# A nanobody against a polyhydroxyalkanoic acid system protein

The surface this nanobody covers is mostly helical, edged by strands and loops, and mixes hydrophobic side chains with charged ones. It belongs to a polyhydroxyalkanoic acid system protein from a Planctomycetota bacterium. Every structure and every effect on binding described here is computed, and none is measured.

Target sequence: MAKVPLDGLRIEVPHAASSAEVAGRLEAFAQDMAQNKFREWGVSIVRHGETHLQLAGRRDGTHFDAEVRAEDRRAVVSLTGSIELSRLKLTLAGGVQGVRRRVEDELAATLREHLA

Starting nanobody: QVQLQESGGGLVQAGGSLRLSCAASGSISRINLMGWYRQAPGKQRELVAHSTSSGLTAYADSVKGRFTISRDNAKNTVYLQMNSLKPEDTAVYYCNAENIENVLTPEEYWGQGTQVTVSS

Predicted structure:
């Protein structure tokens, strides 16, 4: 098995709503994902004020912490944690940088879909 | 949308051989990784061997030199040739198929499992 750090990953996605509305949308989406697709991850979701979320989860050797800030014109996600995957999966994904890019792209696409 | 059909499990004496097969059907165009995991009673599921659609392979250290994964892309079938079997290889063997374009939420599909029992 190999581990890929998530530390330093930061995703910014534009939105056109109020920051409080965006944070509410993202909180509801995170709760839905936690109960369905991410059921096995034990996701915790904490809202700080109107515009900030803190998420954390783990499954097997993988774990993450995410801070979500709903700013005036964008949502910003900052990640820490690490992904555990087989060496063959690491190779298939294009190494450490490939895995990190895929995580960024996956999160950005998901956020754009839900903030559109 | 992907179905995995496993076959080839059973009872065998130590030192013997078995060949497992797993045929994939359905919406399989995005599958880029297939392989085998196993789970013995009271233990966590562990990777045995897997192969990319391009033919790259990897094995658990405990099976290297004894097990061989092979793939027939025309039939969308993966095989596990298990030689020099030991009682420690006794487990339920699961076929697995994945699309790992999404690393956080990969598409994963699992077979129902086939029992392999190695008697001493």
């Amino acid at each position: 098995m190999a581990k890929v750090p998530l530390d330093g990953l930061r995703i910014e996605v534009p939105h056109a709503a109020s920051s409080a509305e965006v944070a509410g949308r993202l909180e509801a989406f995170a709760q839905d994902m936690a109960q369905n697709k991410f059921r096995e991850w034990g996701v915790s979701i904490v809202r700080h004020g109107e515009t900030h979320l803190q998420l954390a989860g783990r499954r097997d050797g993988t774990h993450f912490d995410a801070e979500v800030r709903a700013e005036d014109r964008r949502a910003v996600v900052s990640l820490t944690g690490s992904i555990e995957l087989s060496r063959l999966k690491l190779t298939l994904a294009g190494g450490v940088q490939g895995v990190r890019r895929r995580v960024e792209d996956e999160l950005a696409a998901t956020l754009r879909e839900h903030l559109a | 949308q992907v179905q995995l059909q496993e076959s080839g499990g059973g009872l065998v004496q130590a030192g013997g051989s078995l060949r497992l097969s797993c045929a994939a059907s359905g919406s399989i165009s995005r599958i880029n990784l297939m392989g085998w995991y196993r789970q013995a009673p009271g233990k966590q599921r562990e990777l045995v061997a897997h192969s990319t659609s391009s033919g790259l392979t990897a094995y658990a250290d405990s099976v290297k030199g004894r097990f061989t994964i092979s793939r027939d892309n025309a039939k969308n079938t993966v095989y596990l040739q298990m030689n020099s079997l030991k009682p420690e290889d006794t487990a339920v063997y699961y076929c697995n198929a994945e699309n790992i374009e999404n690393v956080l939420t990969p598409e994963e599909y699992w077979g129902q499992g086939t029992q392999v029992t190695v008697s001493s």

Residues are numbered sequentially along each chain, without an antibody numbering scheme. At the start, the binder's CDR1 and CDR2 loops lie against target Leu88, Lys89 and Leu92. CDR3 touches the same patch, then runs past target Arg102 and Glu106 to Lys37 and Phe38. Each variant is built on the template, the best design so far, and compared with it. All changes are in the binder.

## The Leu88 patch and the middle of CDR3

A58F + I100W + N102K is predicted to bind better than the starting design. Binder Ala58 only grazes target Leu88, whereas Phe58 packs against Met1, Ser86 and Leu88. Binder Trp100 keeps the isoleucine's contacts with target Lys89 and Leu92, and binder Lys102, like the asparagine, rests on target Glu106, now with a complementary charge. The framework also joins in: binder Gln44 hydrogen-bonds to the backbone of target Asp60, and binder Arg45 forms a salt bridge with target Glu40. Wider aromatic coverage is a plausible benefit, though no change is tested alone. This variant becomes the template.

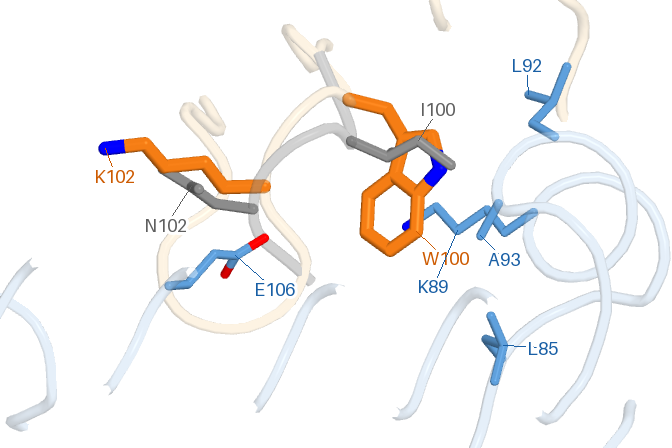
I100W and N102K, with old side chains in gray, new ones in orange, and target Leu85, Lys89, Leu92, Ala93 and Glu106 in blue. Dashes in these pictures mark polar contacts in a single prediction; the discussion ignores those that don't recur across predictions.

With T52G + T57V + V103F, predicted affinity decreases sharply. Binder Thr52 packs on target Leu88 and Thr57 brushes it, but neither replacement holds a contact. Binder Phe103 keeps the valine's contacts with target Arg102, Val103 and Glu106 and adds Ile83 and Val99. Touching more of the target is not enough here: the ring may fit poorly, or the loss in CDR2 may outweigh it.

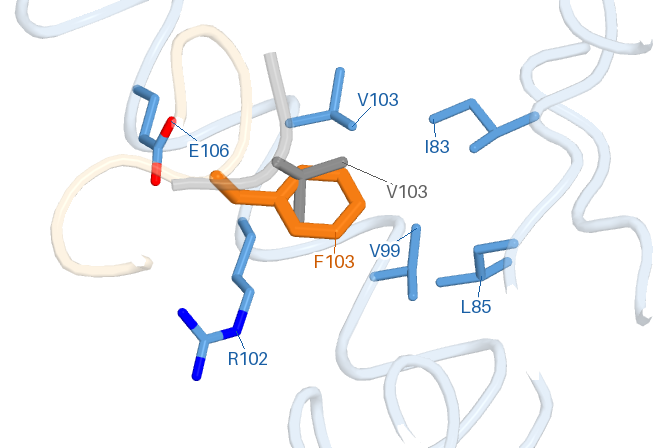
V103F among target Ile83, Leu85, Val99, Arg102, Val103 and Glu106.

T57F + W100E + L104F is far inferior by the score. It yields no reliable pose, so only the old contacts can guide us. Binder Trp100 lies on target Lys89 and Leu92, and binder Leu104 on target Val103, Glu106 and Leu107. Glutamate would remove a broad nonpolar face from the first site, and phenylalanine might crowd the second.

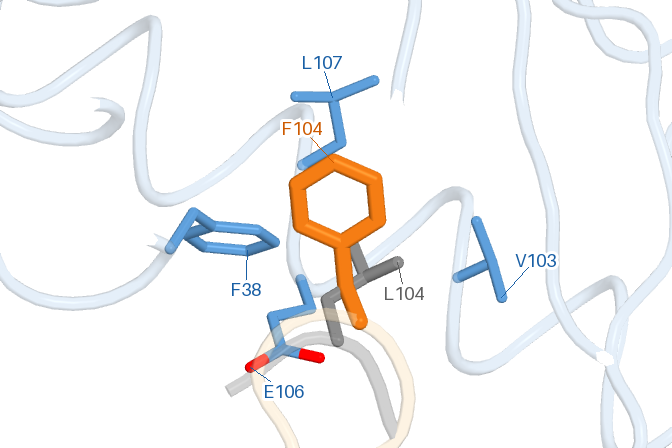
L104F with target Phe38, Val103, Glu106 and Leu107.

W100Q + V103H + E108W is predicted to be highly damaging, and its placement on the target is uncertain. Polar side chains replace binder Trp100 and Val103, both of which make nonpolar contacts in the template. Removing binder Glu108 also forfeits a salt bridge with target Arg59. Any of these could be responsible.

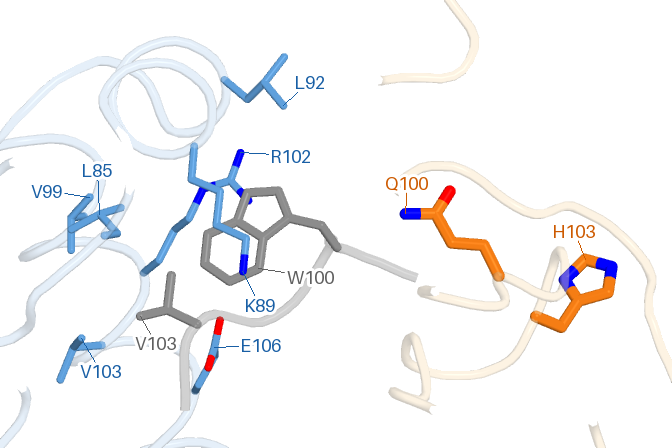
V103H and W100Q laid onto the template's pose, near target Leu85, Lys89, Leu92, Arg102, Val103 and Glu106.

V103L + T105S + E107R is predicted to bind worse. Binder Leu103 keeps the backbone hydrogen bond to target Glu106 but trades target Val103 for Val99. Binder Ser105 gains a hydrogen bond to target Lys37 while losing the threonine's packing on Phe38, which suggests that the missing methyl group is useful. Binder position 107 has no lasting contact in either form, and the framework's links to target Asp60 disappear.

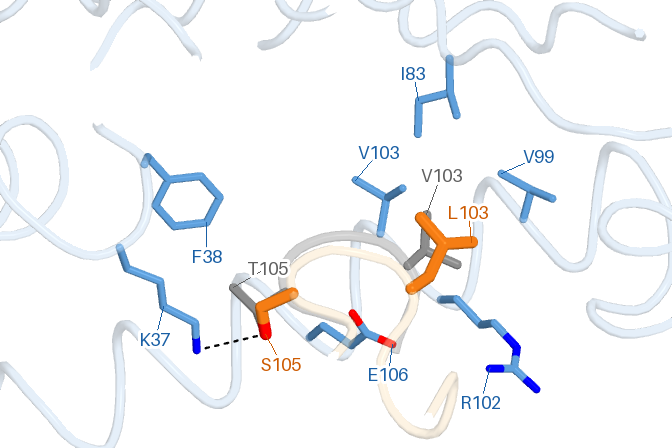
V103L and T105S beside target Lys37, Phe38, Val99, Arg102, Val103 and Glu106.

## The rim and the region around Lys89

Predicted affinity decreases with R30S + T57A. Binder position 30 makes no stable contact as arginine or serine, and Ala57 skims target Leu88 much as threonine does. Binder Gln44 leaves target Asp60, but the local contacts offer no explanation.

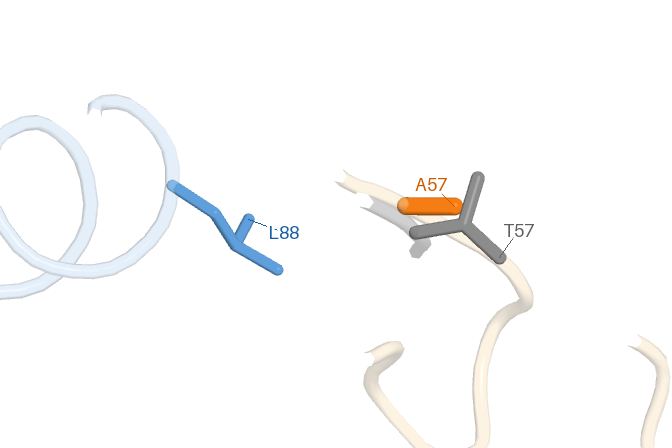
T57A next to target Leu88.

E98D + P106V + E107D is inferior by the score. Binder Asp98 preserves the glutamate's salt bridge with target Lys89, binder Val106 reaches target Trp41 and Arg59 where proline had no steady partner, and Asp107 stays out of contact. However, the pose shifts, and binder Leu33 moves from target Lys89 to Leu88 and Leu92. The shorter acid at position 98 may keep its bridge only by drawing the binder out of position.

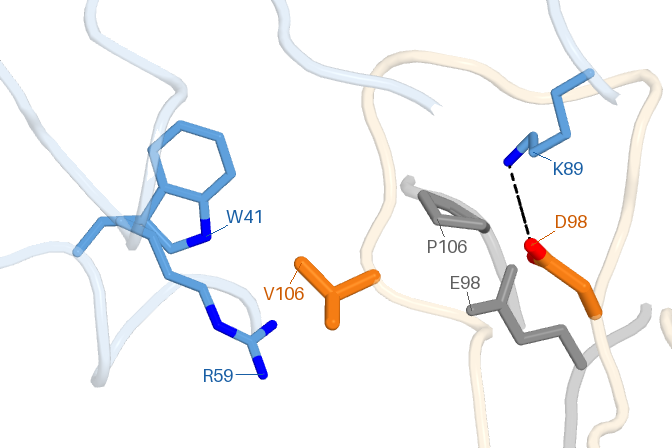
E98D and P106V with target Trp41, Arg59 and Lys89.

F58Y + V103E + P106V is predicted to bind much worse, and no dependable complex emerges. Tyrosine adds a hydroxyl to the ring that covers target Met1, Ser86 and Leu88, while valine removes proline's restraint on CDR3. Binder Glu103 would bring a charge against target Val103 and close to acidic Glu106, a plausible liability.

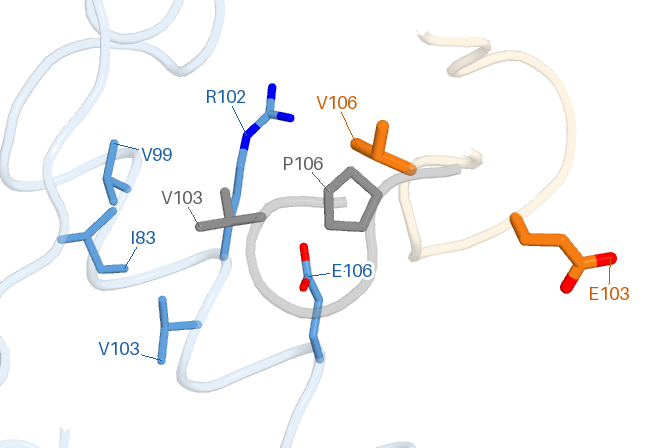
V103E and P106V laid onto the template's pose, with target Ile83, Val99, Arg102, Val103 and Glu106.

For L33H + L56E + L104F, predicted affinity falls steeply. The model cannot settle on a pose. In the template, binder Leu33 packs on target Lys89 and binder Leu56 on target Leu88, and both become more polar here. Phe104 again replaces the leucine beside target Glu106, but its effect cannot be separated from theirs.

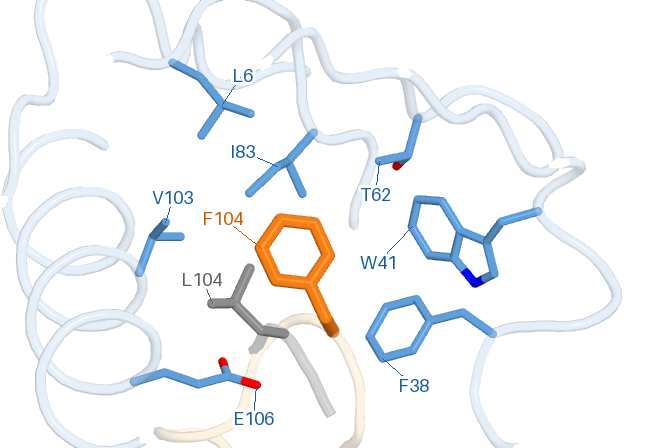
L104F surrounded by target Phe38, Trp41, Ile83, Val103 and Glu106.

## Contacts along Leu92 and Arg102

W100M + E101W is predicted to be strongly damaging. Binder Met100 holds on to target Leu92 but loses Lys89. Binder Trp101 packs on target Leu92 and Arg102, giving up the backbone hydrogen bond that Glu101 makes to Arg102. An aromatic ring one position along apparently cannot substitute for one lying against the lysine's hydrocarbon stem.

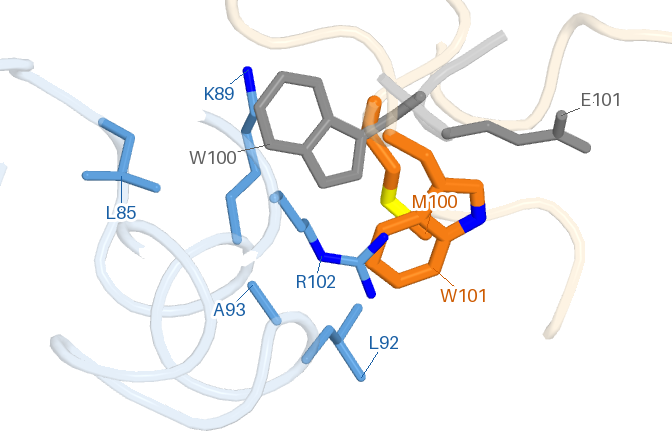
E101W and W100M near target Leu85, Lys89, Leu92, Ala93 and Arg102.

R30G + F58A + K102R is predicted to bind worse. Returning binder position 58 to alanine retains target Leu88 but gives up Met1 and Ser86, and the framework loses its contacts with target Asp60 and Glu40. Binder Arg102 sits on target Glu106 as lysine does, and position 30 remains unengaged. The result supports a role for Phe58 without isolating it.

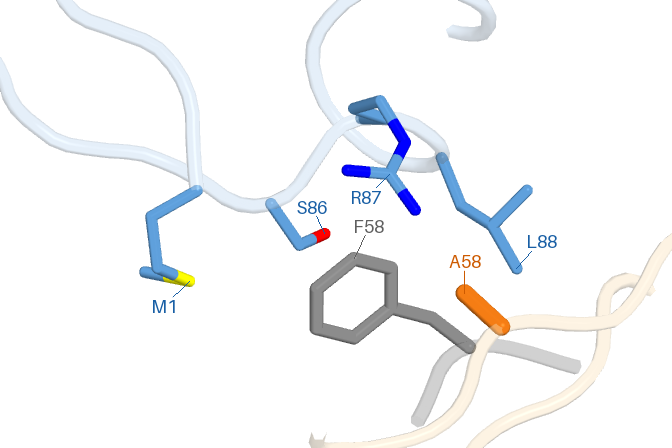
F58A facing target Met1, Ser86, Arg87 and Leu88.

By the score, T52F + W100M + T105I is far inferior. There is no trustworthy pose to inspect. Larger side chains replace binder Thr52, at target Leu88, and binder Thr105, at target Lys37 and Phe38, while the tryptophan is again removed. All the new residues are hydrophobic, so shape probably matters as well as oiliness.

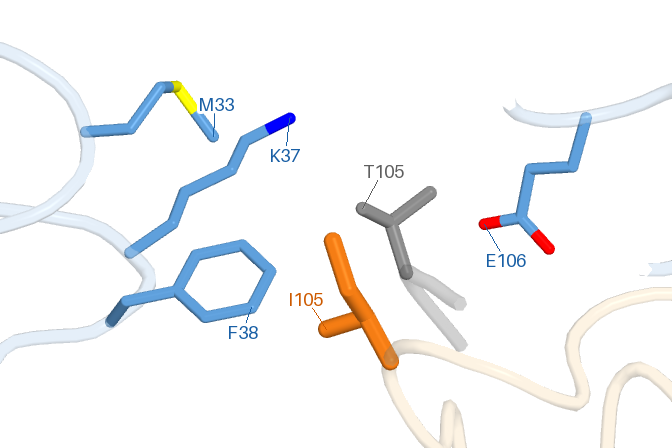
T105I with target Met33, Lys37, Phe38 and Glu106.

F58L + V103F + L104P brings a large decrease in predicted affinity. Binder Leu58 keeps only target Leu88. Binder Phe103 reaches target Leu85, Ala93 and Val99, and its backbone hydrogen bond moves from Glu106 to Arg102. Binder Pro104 has no amide hydrogen to donate, and the leucine's backbone bond to target Glu106 is gone, along with its packing on Val103 and Leu107. CDR3 seems to have lost an anchor.

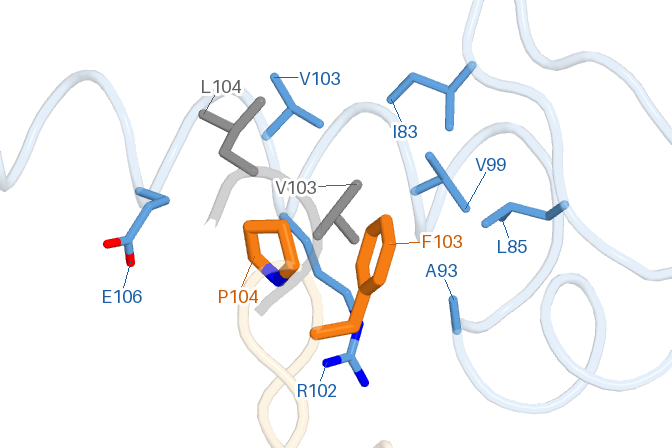
V103F and L104P with target Leu85, Ala93, Val99, Arg102, Val103 and Glu106.

L56Y + E101D + K102R is predicted to bind far worse. Binder Tyr56 makes only glancing contact with target Leu88, where leucine packs properly. Binder Asp101 retains the backbone bond to target Arg102, and binder Arg102 stays on target Glu106. Framework contacts with target Asp60 and Glu40 are lost, but these differences hardly account for so large a drop.

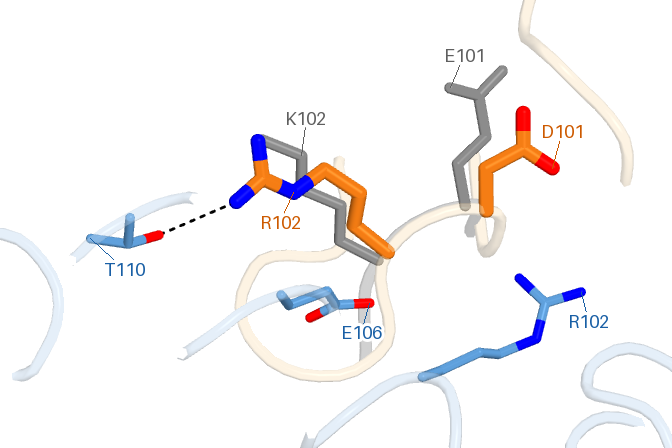
E101D and K102R alongside target Arg102, Glu106 and Thr110.

E98D + E107D is predicted to be damaging. Binder Asp98 again bridges to target Lys89 and Asp107 has no steady partner. The pose shifts once more, with binder Leu33 leaving target Lys89 for Leu92. Since binder Pro106 is intact this time, shortening the acids suffices for the shift. Position 98, which touches the target, is the likelier cause.

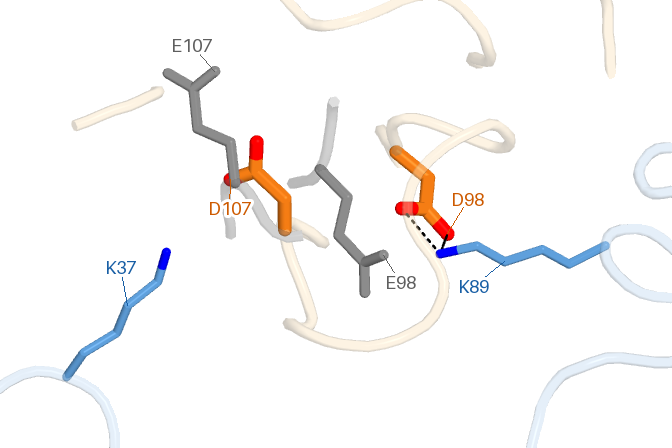
E98D and E107D with target Lys37 and Lys89.

T52D + W100M + E101H proves much inferior by the score, with no convincing pose. Binder Asp52 would put a charge beside target Leu88, Met100 lacks the ring that covers target Lys89, and His101 alters the residue whose backbone bonds to target Arg102. Every replacement of Trp100 so far accompanies a large predicted loss, though always together with other changes.

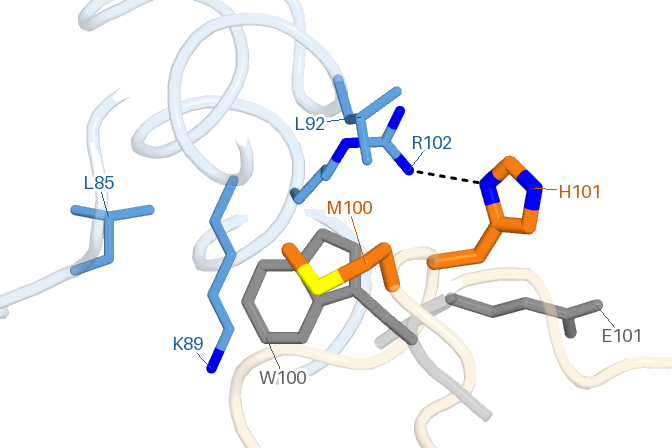
W100M and E101H near target Leu85, Lys89, Leu92 and Arg102.

## The Glu106 helix and CDR1

With T57E + V103R + L104I, predicted affinity decreases. Binder Arg103 abandons the valine's packing and its backbone bond to target Glu106, and approaches the like charge of target Lys37. Binder Ile104 keeps its own bond to Glu106 but exchanges target Leu107 for Val99 and Arg102. Binder Glu57, like threonine, scarcely meets target Leu88. New hydrogen bonds from binder Thr105 to target Glu106 apparently do not compensate.

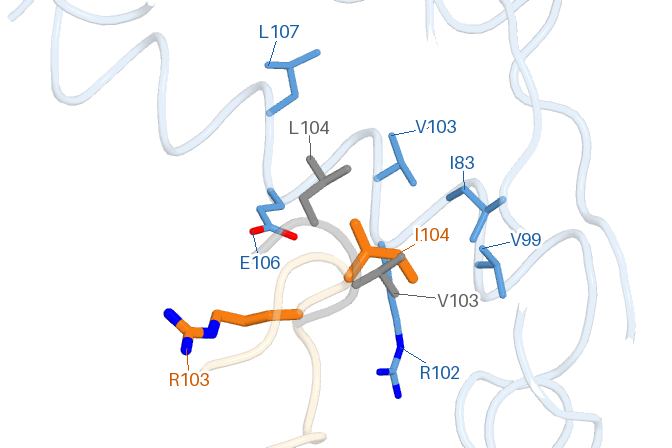
L104I and V103R with target Val99, Arg102, Val103, Glu106 and Leu107.

I28T + L104T is predicted to bind much better. Binder position 28 has no sustained contact before or after, which points to position 104 as the likely source. Binder Thr104 gives up target Leu107 but still packs on Val103 and Glu106, keeps the backbone bond, and adds a side-chain hydrogen bond to Glu106. Threonine suits this mixed surface, offering a methyl group to the valine and a hydroxyl to the carboxylate. The gain comes despite the loss of binder Glu101's backbone bond to target Arg102. This variant becomes the template.

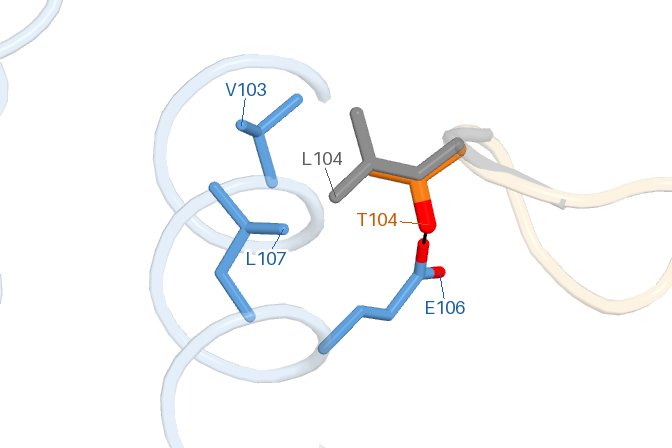
L104T against target Val103, Glu106 and Leu107.

R30S + L33F + T57A is superior to this template by the score. Binder Phe33 packs on both target Leu88 and Lys89, where leucine reaches only Lys89, and binder Trp100 moves from target Leu92 to Leu85. Binder Ser30 remains out of contact and Ala57 marginal. Because R30S + T57A alone lowers predicted affinity on the previous template, the phenylalanine probably supplies the gain, although the backgrounds differ. All three changes are kept.

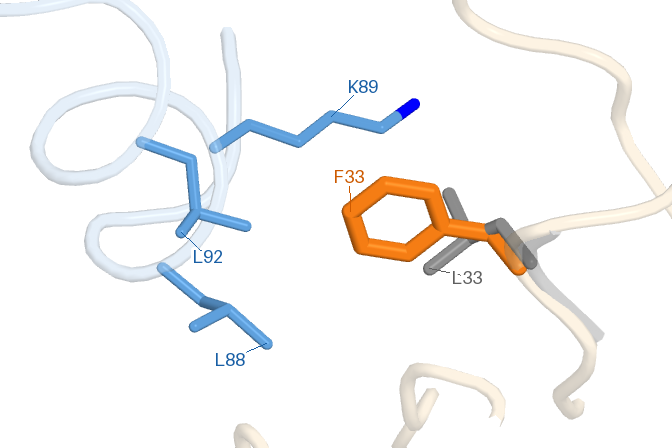
L33F beside target Leu88, Lys89 and Leu92.

## The whole interface

The best design carries I28T + R30S + L33F + T57A + A58F + I100W + N102K + L104T. It is predicted to bind far better than the starting nanobody, and its interface is modelled with confidence.

Final nanobody: QVQLQESGGGLVQAGGSLRLSCAASGSTSSINFMGWYRQAPGKQRELVAHSTSSGLAFYADSVKGRFTISRDNAKNTVYLQMNSLKPEDTAVYYCNAENWEKVTTPEEYWGQGTQVTVSS

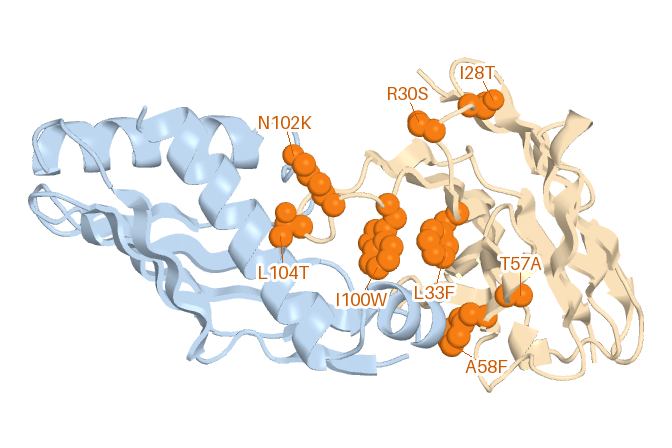
The final complex, with the target in pale blue, the binder in pale orange, and side chains that differ from the start as orange spheres.

Around target Leu88 and Lys89, the predictions favor broad nonpolar coverage: phenylalanine at binder positions 33 and 58, tryptophan at 100 and leucine at 56. Binder Glu98 supplies a salt bridge to Lys89, and is preferred over the shorter aspartate.

Along the target's Glu106 helix, they favor compact, branched side chains. Binder Val103 and Thr104 make backbone hydrogen bonds to Glu106, Thr104 adds its hydroxyl, and binder Lys102 rests alongside. Binder Thr105 covers target Lys37 and Phe38, while binder Glu108 pairs with target Arg59.

The predictions disfavor variants that replace binder Trp100, put a larger or charged residue at 103, put phenylalanine or proline at 104, or bring acids to 52 or 56 beside target Leu88. These changes all occur in combinations, so the pattern is firmer than the verdict on any one of them.